Engineer: The target is the nitrite reductase (NADH) small subunit from Actinomycetes.

Target sequence: MTVLHEPPPAAPPGTPPGEDTAPRWTPVCAYTDLLPERGVCALVGRHQIALFRTFDGELFAIGNHDPFSGAQVLSRGIVGTRGGSPVVISPMHRQTFSLATGACLDDPAVAVPTYPVRLSGGAVEVGAP

Starting minibinder: QSNFEEAVKILEKLANHSSNIKKGKLMTDKEMEEEQKLQFELYELIKKDPSKEFIKELIKVAEKLQKEHKAHFTFFSDIIDFFKKELKEQ

In silico complex, binder last:
Amino acid sequence: MTVLHEPPPAAPPGTPPGEDTAPRWTPVCAYTDLLPERGVCALVGRHQIALFRTFDGELFAIGNHDPFSGAQVLSRGIVGTRGGSPVVISPMHRQTFSLATGACLDDPAVAVPTYPVRLSGGAVEVGAP
Amino acid sequence: QSNFEEAVKILEKLANHSSNIKKGKLMTDKEMEEEQKLQFELYELIKKDPSKEFIKELIKVAEKLQKEHKAHFTFFSDIIDFFKKELKEQ
């Protein structure tokens, strides 16, 4: 299992488990299309999503929008590690975002959305509404 | 050519660029590079002329382009939200 983020939201009480509670999974590339430590970007539904493969092979997906610059650039950021967690540094203003949580390490009031990611038959799939 | 007219041209190019990106596929390096270049240019123009009137008029243009192109509703919503934040911080 390569889903490295928060699990999909739980179904409300009284709802049978089923596909209605699952995110909509969109295949965007093969796992082997991803270079370690280099972001790519895909348009999934209405969302521009930055997708990362870390040196250790973990997968993360965050929104591509940098809230400090207003630009869709996070996929072009520098991947690194801070406090044991994978991060990306925005190329615009150099703010640092956690790939796991989306939180800005430089301003705790700011975060970017995160998206579930999984491998299914060698394809990287991103979960979005 | 005024900074406003230049910013409008950049927004139009962004809207056209975004409409040509195929959903459910990785953006190519060229697509990402062009989008980033246009967004850097827009950001630099806003820094040069951060007046409330300049930003208010850009919001109107971005909202119009969002409706016309529809394909990247969330993308233009992010741009509009950024402009609105800039307006409040003046």
């Amino acid at each position: 299992m390569t889903v490295l983020h928060e699990p999909p939201p739980a179904a409300p009480p009284g709802t049978p488990p089923g596909e209605d509670t699952a995110p909509r999974w969109t295949p965007v590339c093969a796992y082997t299309d991803l270079l370690p430590e280099r972001g790519v970007c895909a348009l999934v539904g209405r969302h521009q999503i930055a997708l990362f493969r870390t040196f250790d092979g973990e997968l993360f997906a965050i929104g591509n929008h940098d809230p400090f610059s207003g630009a869709q650039v996070l996929s072009r950021g520098i991947v690194g590690t801070r406090g044991g967690s994978p991060v990306v540094i925005s190329p615009m203003h150099r703010q640092t975002f956690s790939l796991a949580t989306g939180a800005c390490l430089d301003d705790p009031a700011v975060a970017v959305p995160t998206y579930p990611v999984r491998l299914s038959g060698g394809a990287v799939e991103v979960g979005a509404p | 050519q005024s900074n406003f007219e230049e910013a409008v041209k950049i927004l139009e190019k962004l809207a056209n660029h975004s409409s040509n990106i195929k959903k459910g596929k990785l953006m190519t390096d060229k697509e990402m590079e062009e989008e980033q270049k246009l967004q850097f240019e827009l950001y630099e123009l806003i820094k040069k002329d951060p007046s409330k009137e300049f930003i208010k008029e850009l919001i109107k243009v971005a909202e119009k382009l969002q409706k016309e192109h529809k394909a990247h509703f969330t993308f233009f919503s992010d741009i509009i939200d950024f402009f609105k934040k800039e307006l409040k911080e003046q």

Analyst: All structures and binding outcomes here are predicted by computer, not measured in a laboratory.

Engineer: The first trial changes the binder's glutamine 66 to arginine, in its third helix. What does the glutamine touch?

Analyst: Nothing on the target with any consistency. By the model, the variant is about as likely to bind as the start. Arginine finds no partner either, so the mutation is left out.

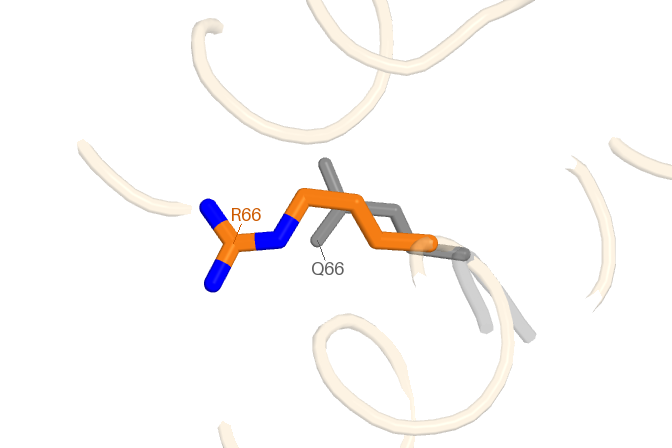
Glutamine 66 to arginine, with no target residue near enough to draw; close-ups show old side chains gray, new ones orange and target residues blue. Dashes in these pictures mark polar contacts in a single prediction; the discussion ignores those that don't recur across predictions.

Engineer: What about phenylalanine 75 to threonine with aspartate 78 to glutamine, in the fourth helix?

Analyst: Phe75 rests on the target's Gln72, while Asp78 hydrogen-bonds to that glutamine and lies against target His65. The predicted chance of binding hardly moves. However, the variant's placement is too uncertain to read contacts from, and neither mutation is kept.

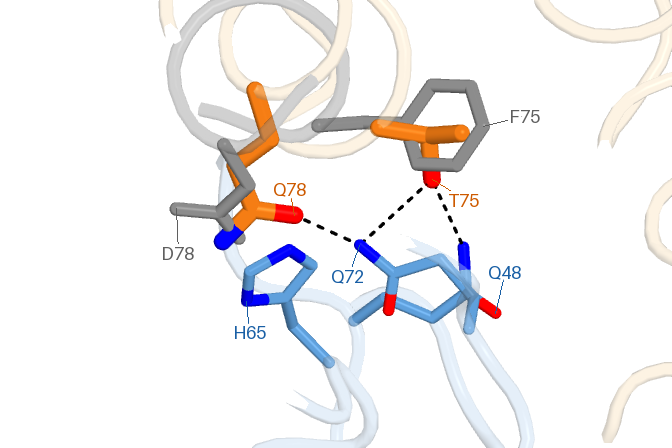
Phenylalanine 75 to threonine and aspartate 78 to glutamine, with target Gln48, His65 and Gln72.

Engineer: In the second helix, Met32 lies against the target's Val40, Cys41 and Arg76. What does methionine 32 to phenylalanine do?

Analyst: It leaves the modelled likelihood of binding about level. The ring keeps Cys41 and Arg76 but loses Val40, and the binder's Asp29 switches its salt bridge from target Arg38 to Arg76. The exchanges seem to balance, and methionine stays.

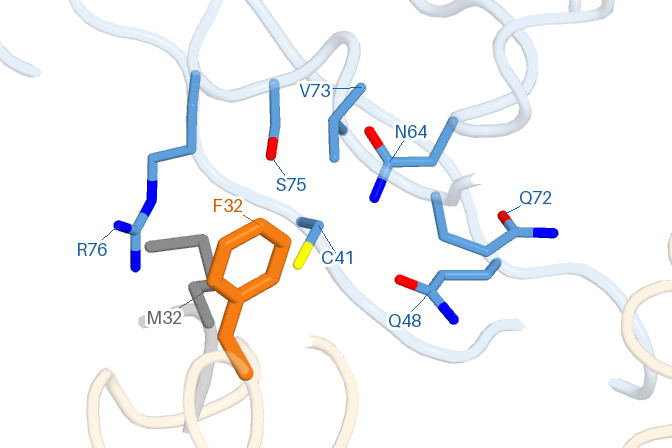
Methionine 32 to phenylalanine, with target residues including Cys41 and Arg76.

Engineer: And glutamine 39 to glutamate with aspartate 78 to arginine?

Analyst: Gln39, in the second helix, touches target Ala71 and Gln72 and hydrogen-bonds to the latter's backbone; Asp78 meets His65 and Gln72. This variant is less likely to bind, by the model, and has no reliable placement. Both charge changes could disturb the bonding around Gln72, but their effects can't be separated. Both are dropped.

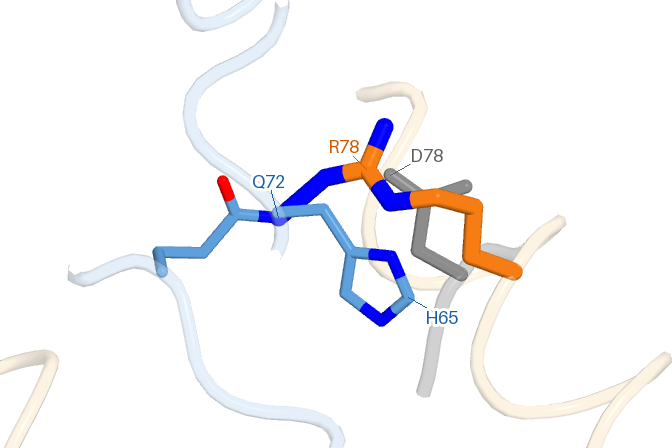
Aspartate 78 to arginine, with target His65 and Gln72.

Engineer: The binder's Gln36 touches target Val73 and Arg76, hydrogen-bonding to the arginine. How does glutamine 36 to isoleucine fare?

Analyst: The model finds it no more or less likely to bind. Isoleucine touches both residues without the hydrogen bond, and binder Asp29 gains a salt bridge to Arg76, which may compensate. Glutamine remains.

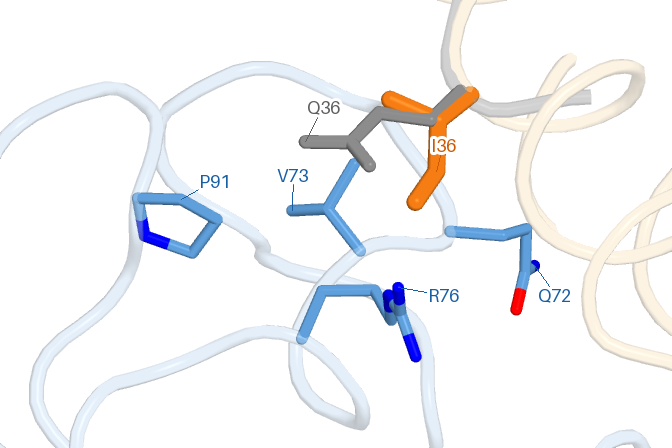
Glutamine 36 to isoleucine, with target Gln72, Val73, Arg76 and Pro91.

Engineer: Suppose we change glutamine 39 to proline, at that contact with target Ala71 and Gln72?

Analyst: Binding becomes less likely in the prediction, with no trustworthy pose. Proline lacks glutamine's hydrogen-bonding side chain and tends to distort helices; either could matter. It is not adopted.

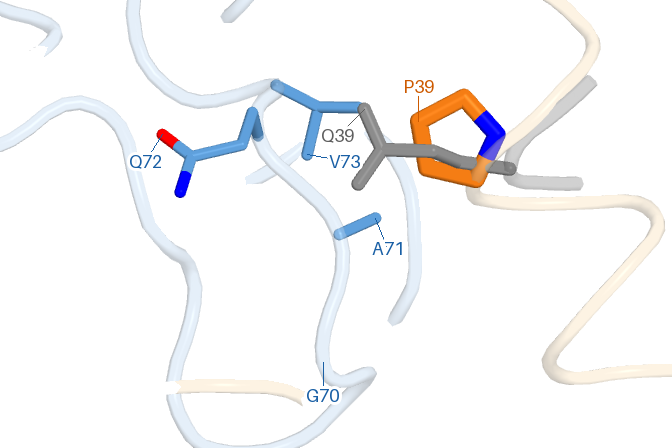
Glutamine 39 to proline, overlaid on the earlier pose, with target Gly70, Ala71, Gln72 and Val73.

Engineer: What of threonine 74 to alanine with phenylalanine 75 to valine?

Analyst: In the fourth helix, Thr74 touches target Arg46 and hydrogen-bonds to its backbone, while Phe75 meets Gln72. The pair is more likely to bind, by the model, and this becomes the working design. Ala74 settles against target His47 and Gln48, and Val75 only grazes Gln72. Binder Lys23 and Gln36 gain hydrogen bonds to the target's backbone, though some packing elsewhere is lost. Smaller side chains may seat the helix better, but neither mutation can be credited alone.

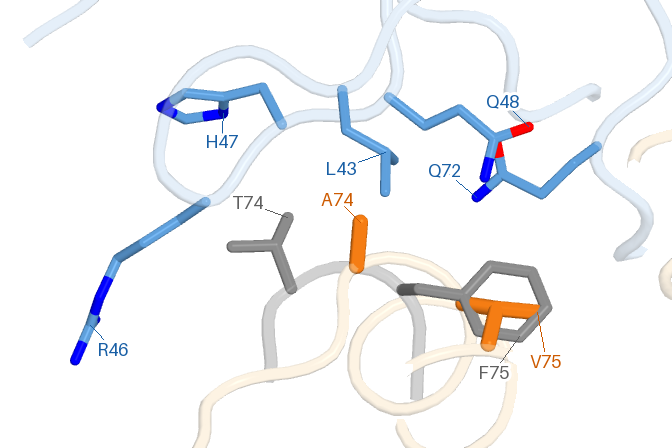
Threonine 74 to alanine and phenylalanine 75 to valine, with target Leu43, Arg46, His47, Gln48 and Gln72.

Engineer: The binder's Ser51 is in a loop, with no lasting target contact. What happens with serine 51 to glycine?

Analyst: The model rates it less likely to bind than the working design, so serine stays. Glycine makes no contact either, and binder Ala74 loses target Gln48. Local contacts don't explain this; a looser loop might.

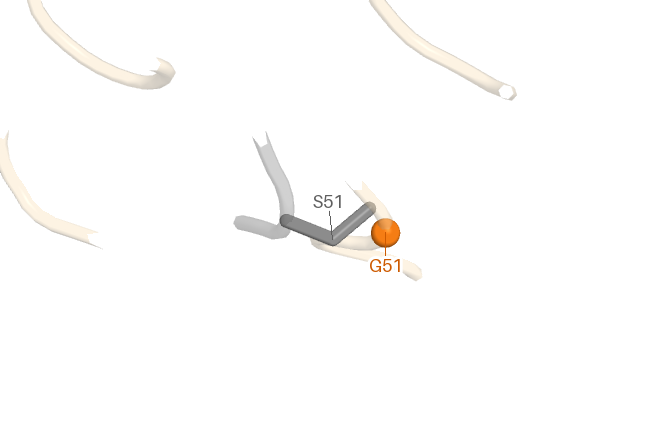
Serine 51 to glycine, with no target residue near enough to draw.

Engineer: How about valine 75 to isoleucine with aspartate 78 to glutamate?

Analyst: Val75 brushes target Gln72, and Asp78 engages both it and His65. The variant is far less likely to bind, by the model, and is discarded. Each side chain grows by a carbon, which might crowd this patch, but with paired changes and no dependable pose, that is a guess.

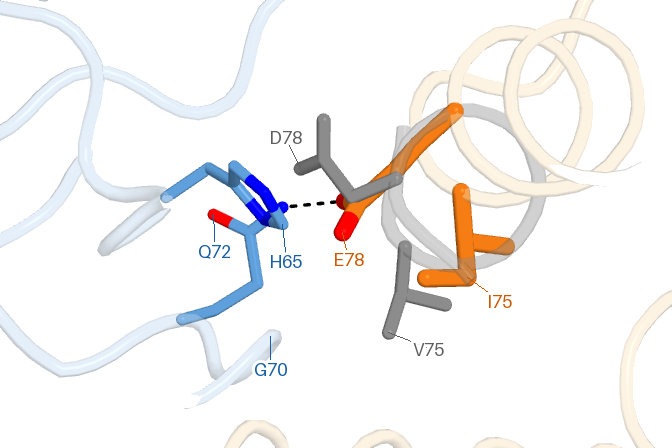
Valine 75 to isoleucine and aspartate 78 to glutamate, with target His65, Gly70 and Gln72.

Engineer: Leu26, on the binder's strand, nestles against target Cys29 and Val40. What does leucine 26 to valine bring?

Analyst: A lower predicted likelihood of binding, and an uncertain placement. Valine is also hydrophobic but may be too short to reach this nonpolar patch. Leucine is retained.

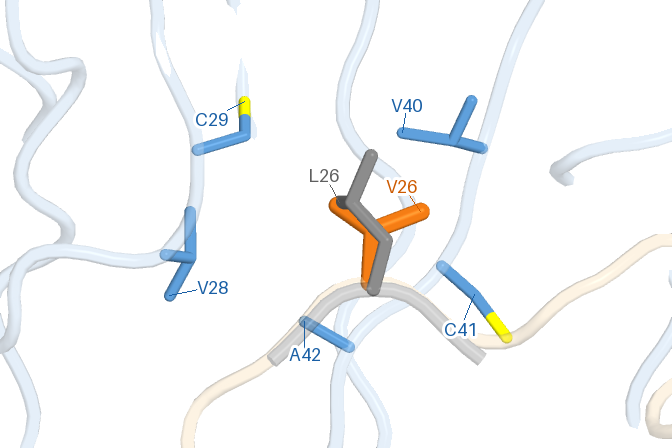
Leucine 26 to valine, with target Val28, Cys29, Val40, Cys41 and Ala42.

Engineer: In the second helix, Glu35 hydrogen-bonds to target Gln48. And with glutamate 35 to glutamine?

Analyst: The design is more likely to bind, the model says, and the mutation joins the working design. The hydrogen bond persists. A neutral amide of the same length plausibly keeps that bond without the cost of partly burying a charge.

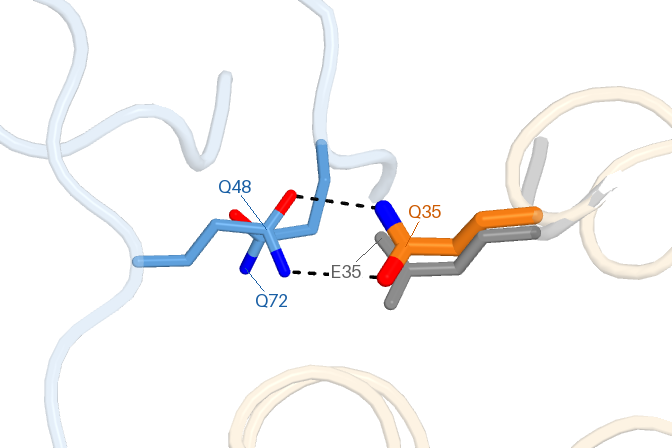
Glutamate 35 to glutamine, with target Gln48 and Gln72.

Engineer: What about lysine 70 to proline, in the loop before the fourth helix?

Analyst: Lys70 has no regular target partner. The predicted chance of binding rises, so the working design takes the proline. It only skims target Gly45, but binder Lys25 gains a backbone hydrogen bond with target Leu43, while binder Leu26 and Met32 pick up Ala42 and Val40 respectively. A stiffer loop may help align the interface.

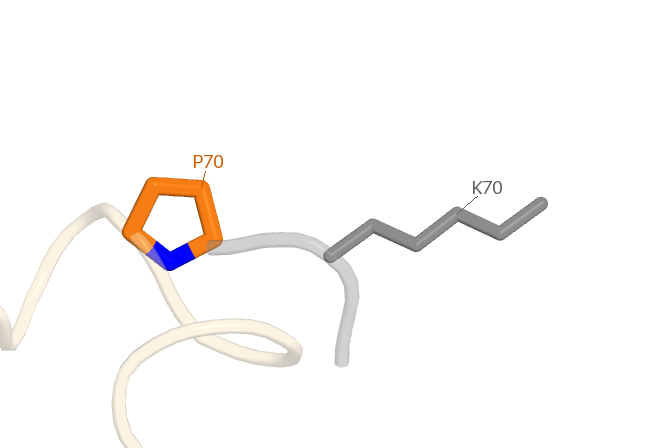
Lysine 70 to proline, with the old binder overlaid on the new pose and no target residue near enough to draw.

Engineer: The binder's Gln35 bonds to target Gln48. What follows from glutamine 35 to arginine?

Analyst: By the model, binding is much less likely, and glutamine stays. Arginine holds no stable contact, and binder Leu26, Met32 and Phe40 lose packing against target valines. The site seems to prefer a neutral amide to either charge, with arginine's length perhaps an added burden.

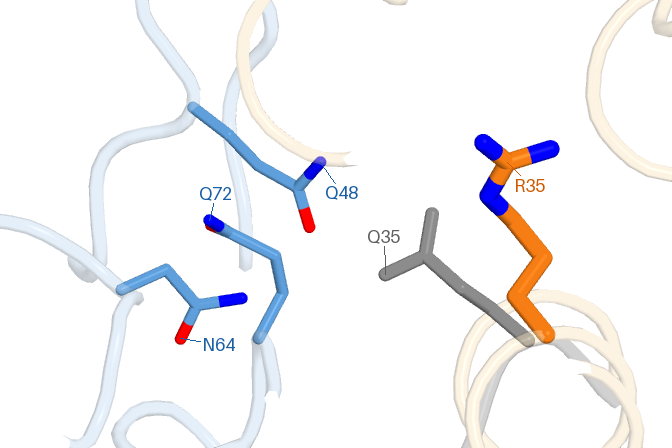
Glutamine 35 to arginine, with target Gln48, Asn64 and Gln72.

Engineer: And lysine 23 to arginine with leucine 26 to glutamate?

Analyst: Lys23, in a loop, lightly touches target Leu43; Leu26 now covers target Val28, Cys29, Val40 and Ala42. The modelled likelihood of binding falls sharply, no clear pose emerges, and neither mutation is kept. A charge on that nonpolar patch is a plausible cause, though the arginine may contribute.

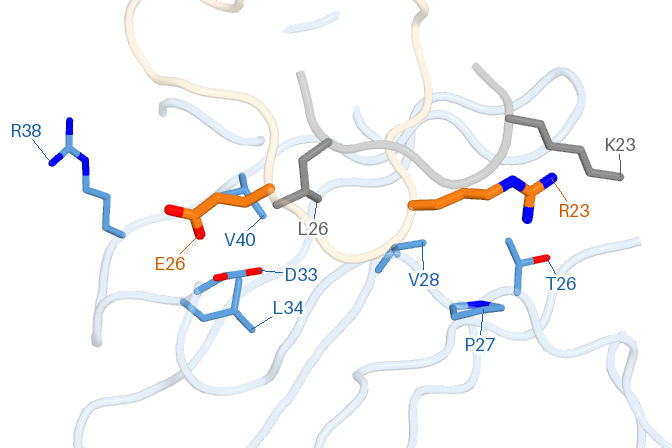
Lysine 23 to arginine and leucine 26 to glutamate, overlaid on the earlier pose, with target residues including Val28 and Val40.

Engineer: In the fourth helix, Phe73 leans on target Arg46, and Ala74 on Gln48. What about phenylalanine 73 to tyrosine with alanine 74 to isoleucine?

Analyst: That variant is far less likely to bind in the model, and is set aside. Both residues keep their partners, but binder Lys25 and Met27 lose target Leu43, and binder Leu26 loses Ala42. Added bulk at either position may push the binder's strand out of place.

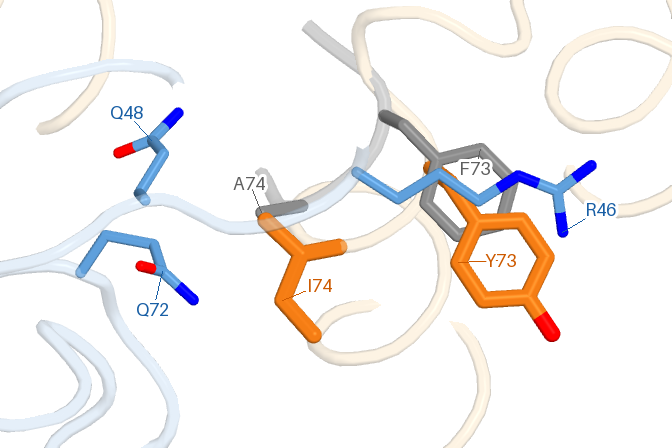
Phenylalanine 73 to tyrosine and alanine 74 to isoleucine, with target Arg46, Gln48 and Gln72.

Engineer: The binder's loop residue Lys22 has no settled target contact. What does lysine 22 to valine do?

Analyst: The predicted chance of binding is essentially unchanged. Valine just brushes target Leu43, while binder Asp29 loses its salt bridge to Arg38. Lysine stays.

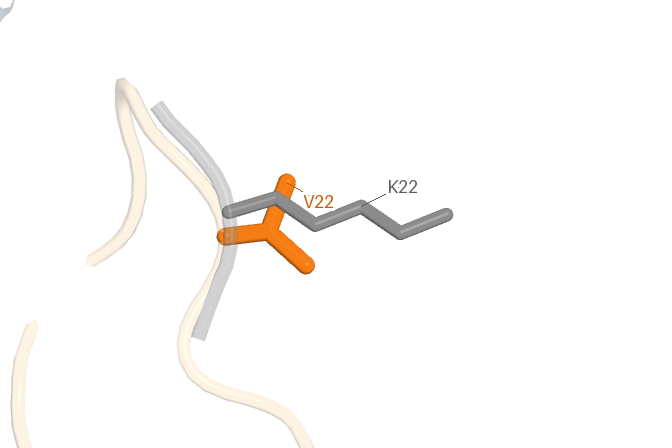
Lysine 22 to valine, with no target residue near enough to draw.

Engineer: Which design is best overall?

Analyst: The working design, carrying glutamate 35 to glutamine, lysine 70 to proline, threonine 74 to alanine and phenylalanine 75 to valine. By the model, it is far more likely to bind than the start, and its interface is confidently predicted.

Final sequence: QSNFEEAVKILEKLANHSSNIKKGKLMTDKEMEEQQKLQFELYELIKKDPSKEFIKELIKVAEKLQKEHPAHFAVFSDIIDFFKKELKEQ

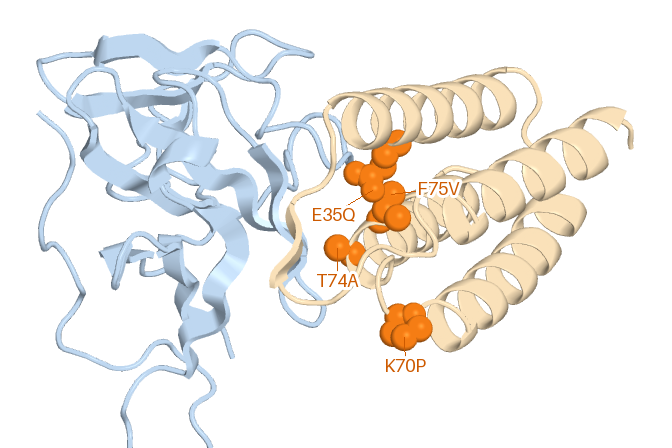
The final complex, target pale blue and binder pale orange, with side chains that differ from the start as orange spheres.

Engineer: So what does this target want from a binder?

Analyst: The predictions favor backbone pairing of binder residues 24, 25 and 27 with target Cys41 and Leu43, alongside a leucine at 26 to cover the nonpolar patch around target Val40. In the second helix, they favor neutral glutamines: Gln35 for target Gln48, and Gln39 for the backbone of target Gly70 and Gln72. Binder Phe40, never varied, covers target Val73 and Met92, while positions 32 and 36 tolerate the hydrophobic replacements tried.

In the fourth helix, the favored arrangement is small Ala74 and Val75, with Phe73 against target Arg46 and Asp78 bonding to target His65 and Gln72, though these were only varied in pairs. Proline suits the binder's loop at 70.

The predictions argue against valine at 26, arginine at 35, proline at 39 and glycine at 51. Less certainly, since those mutations came in pairs, they discourage a charge at 26 or 39 and enlarging the favored side chains of the fourth helix.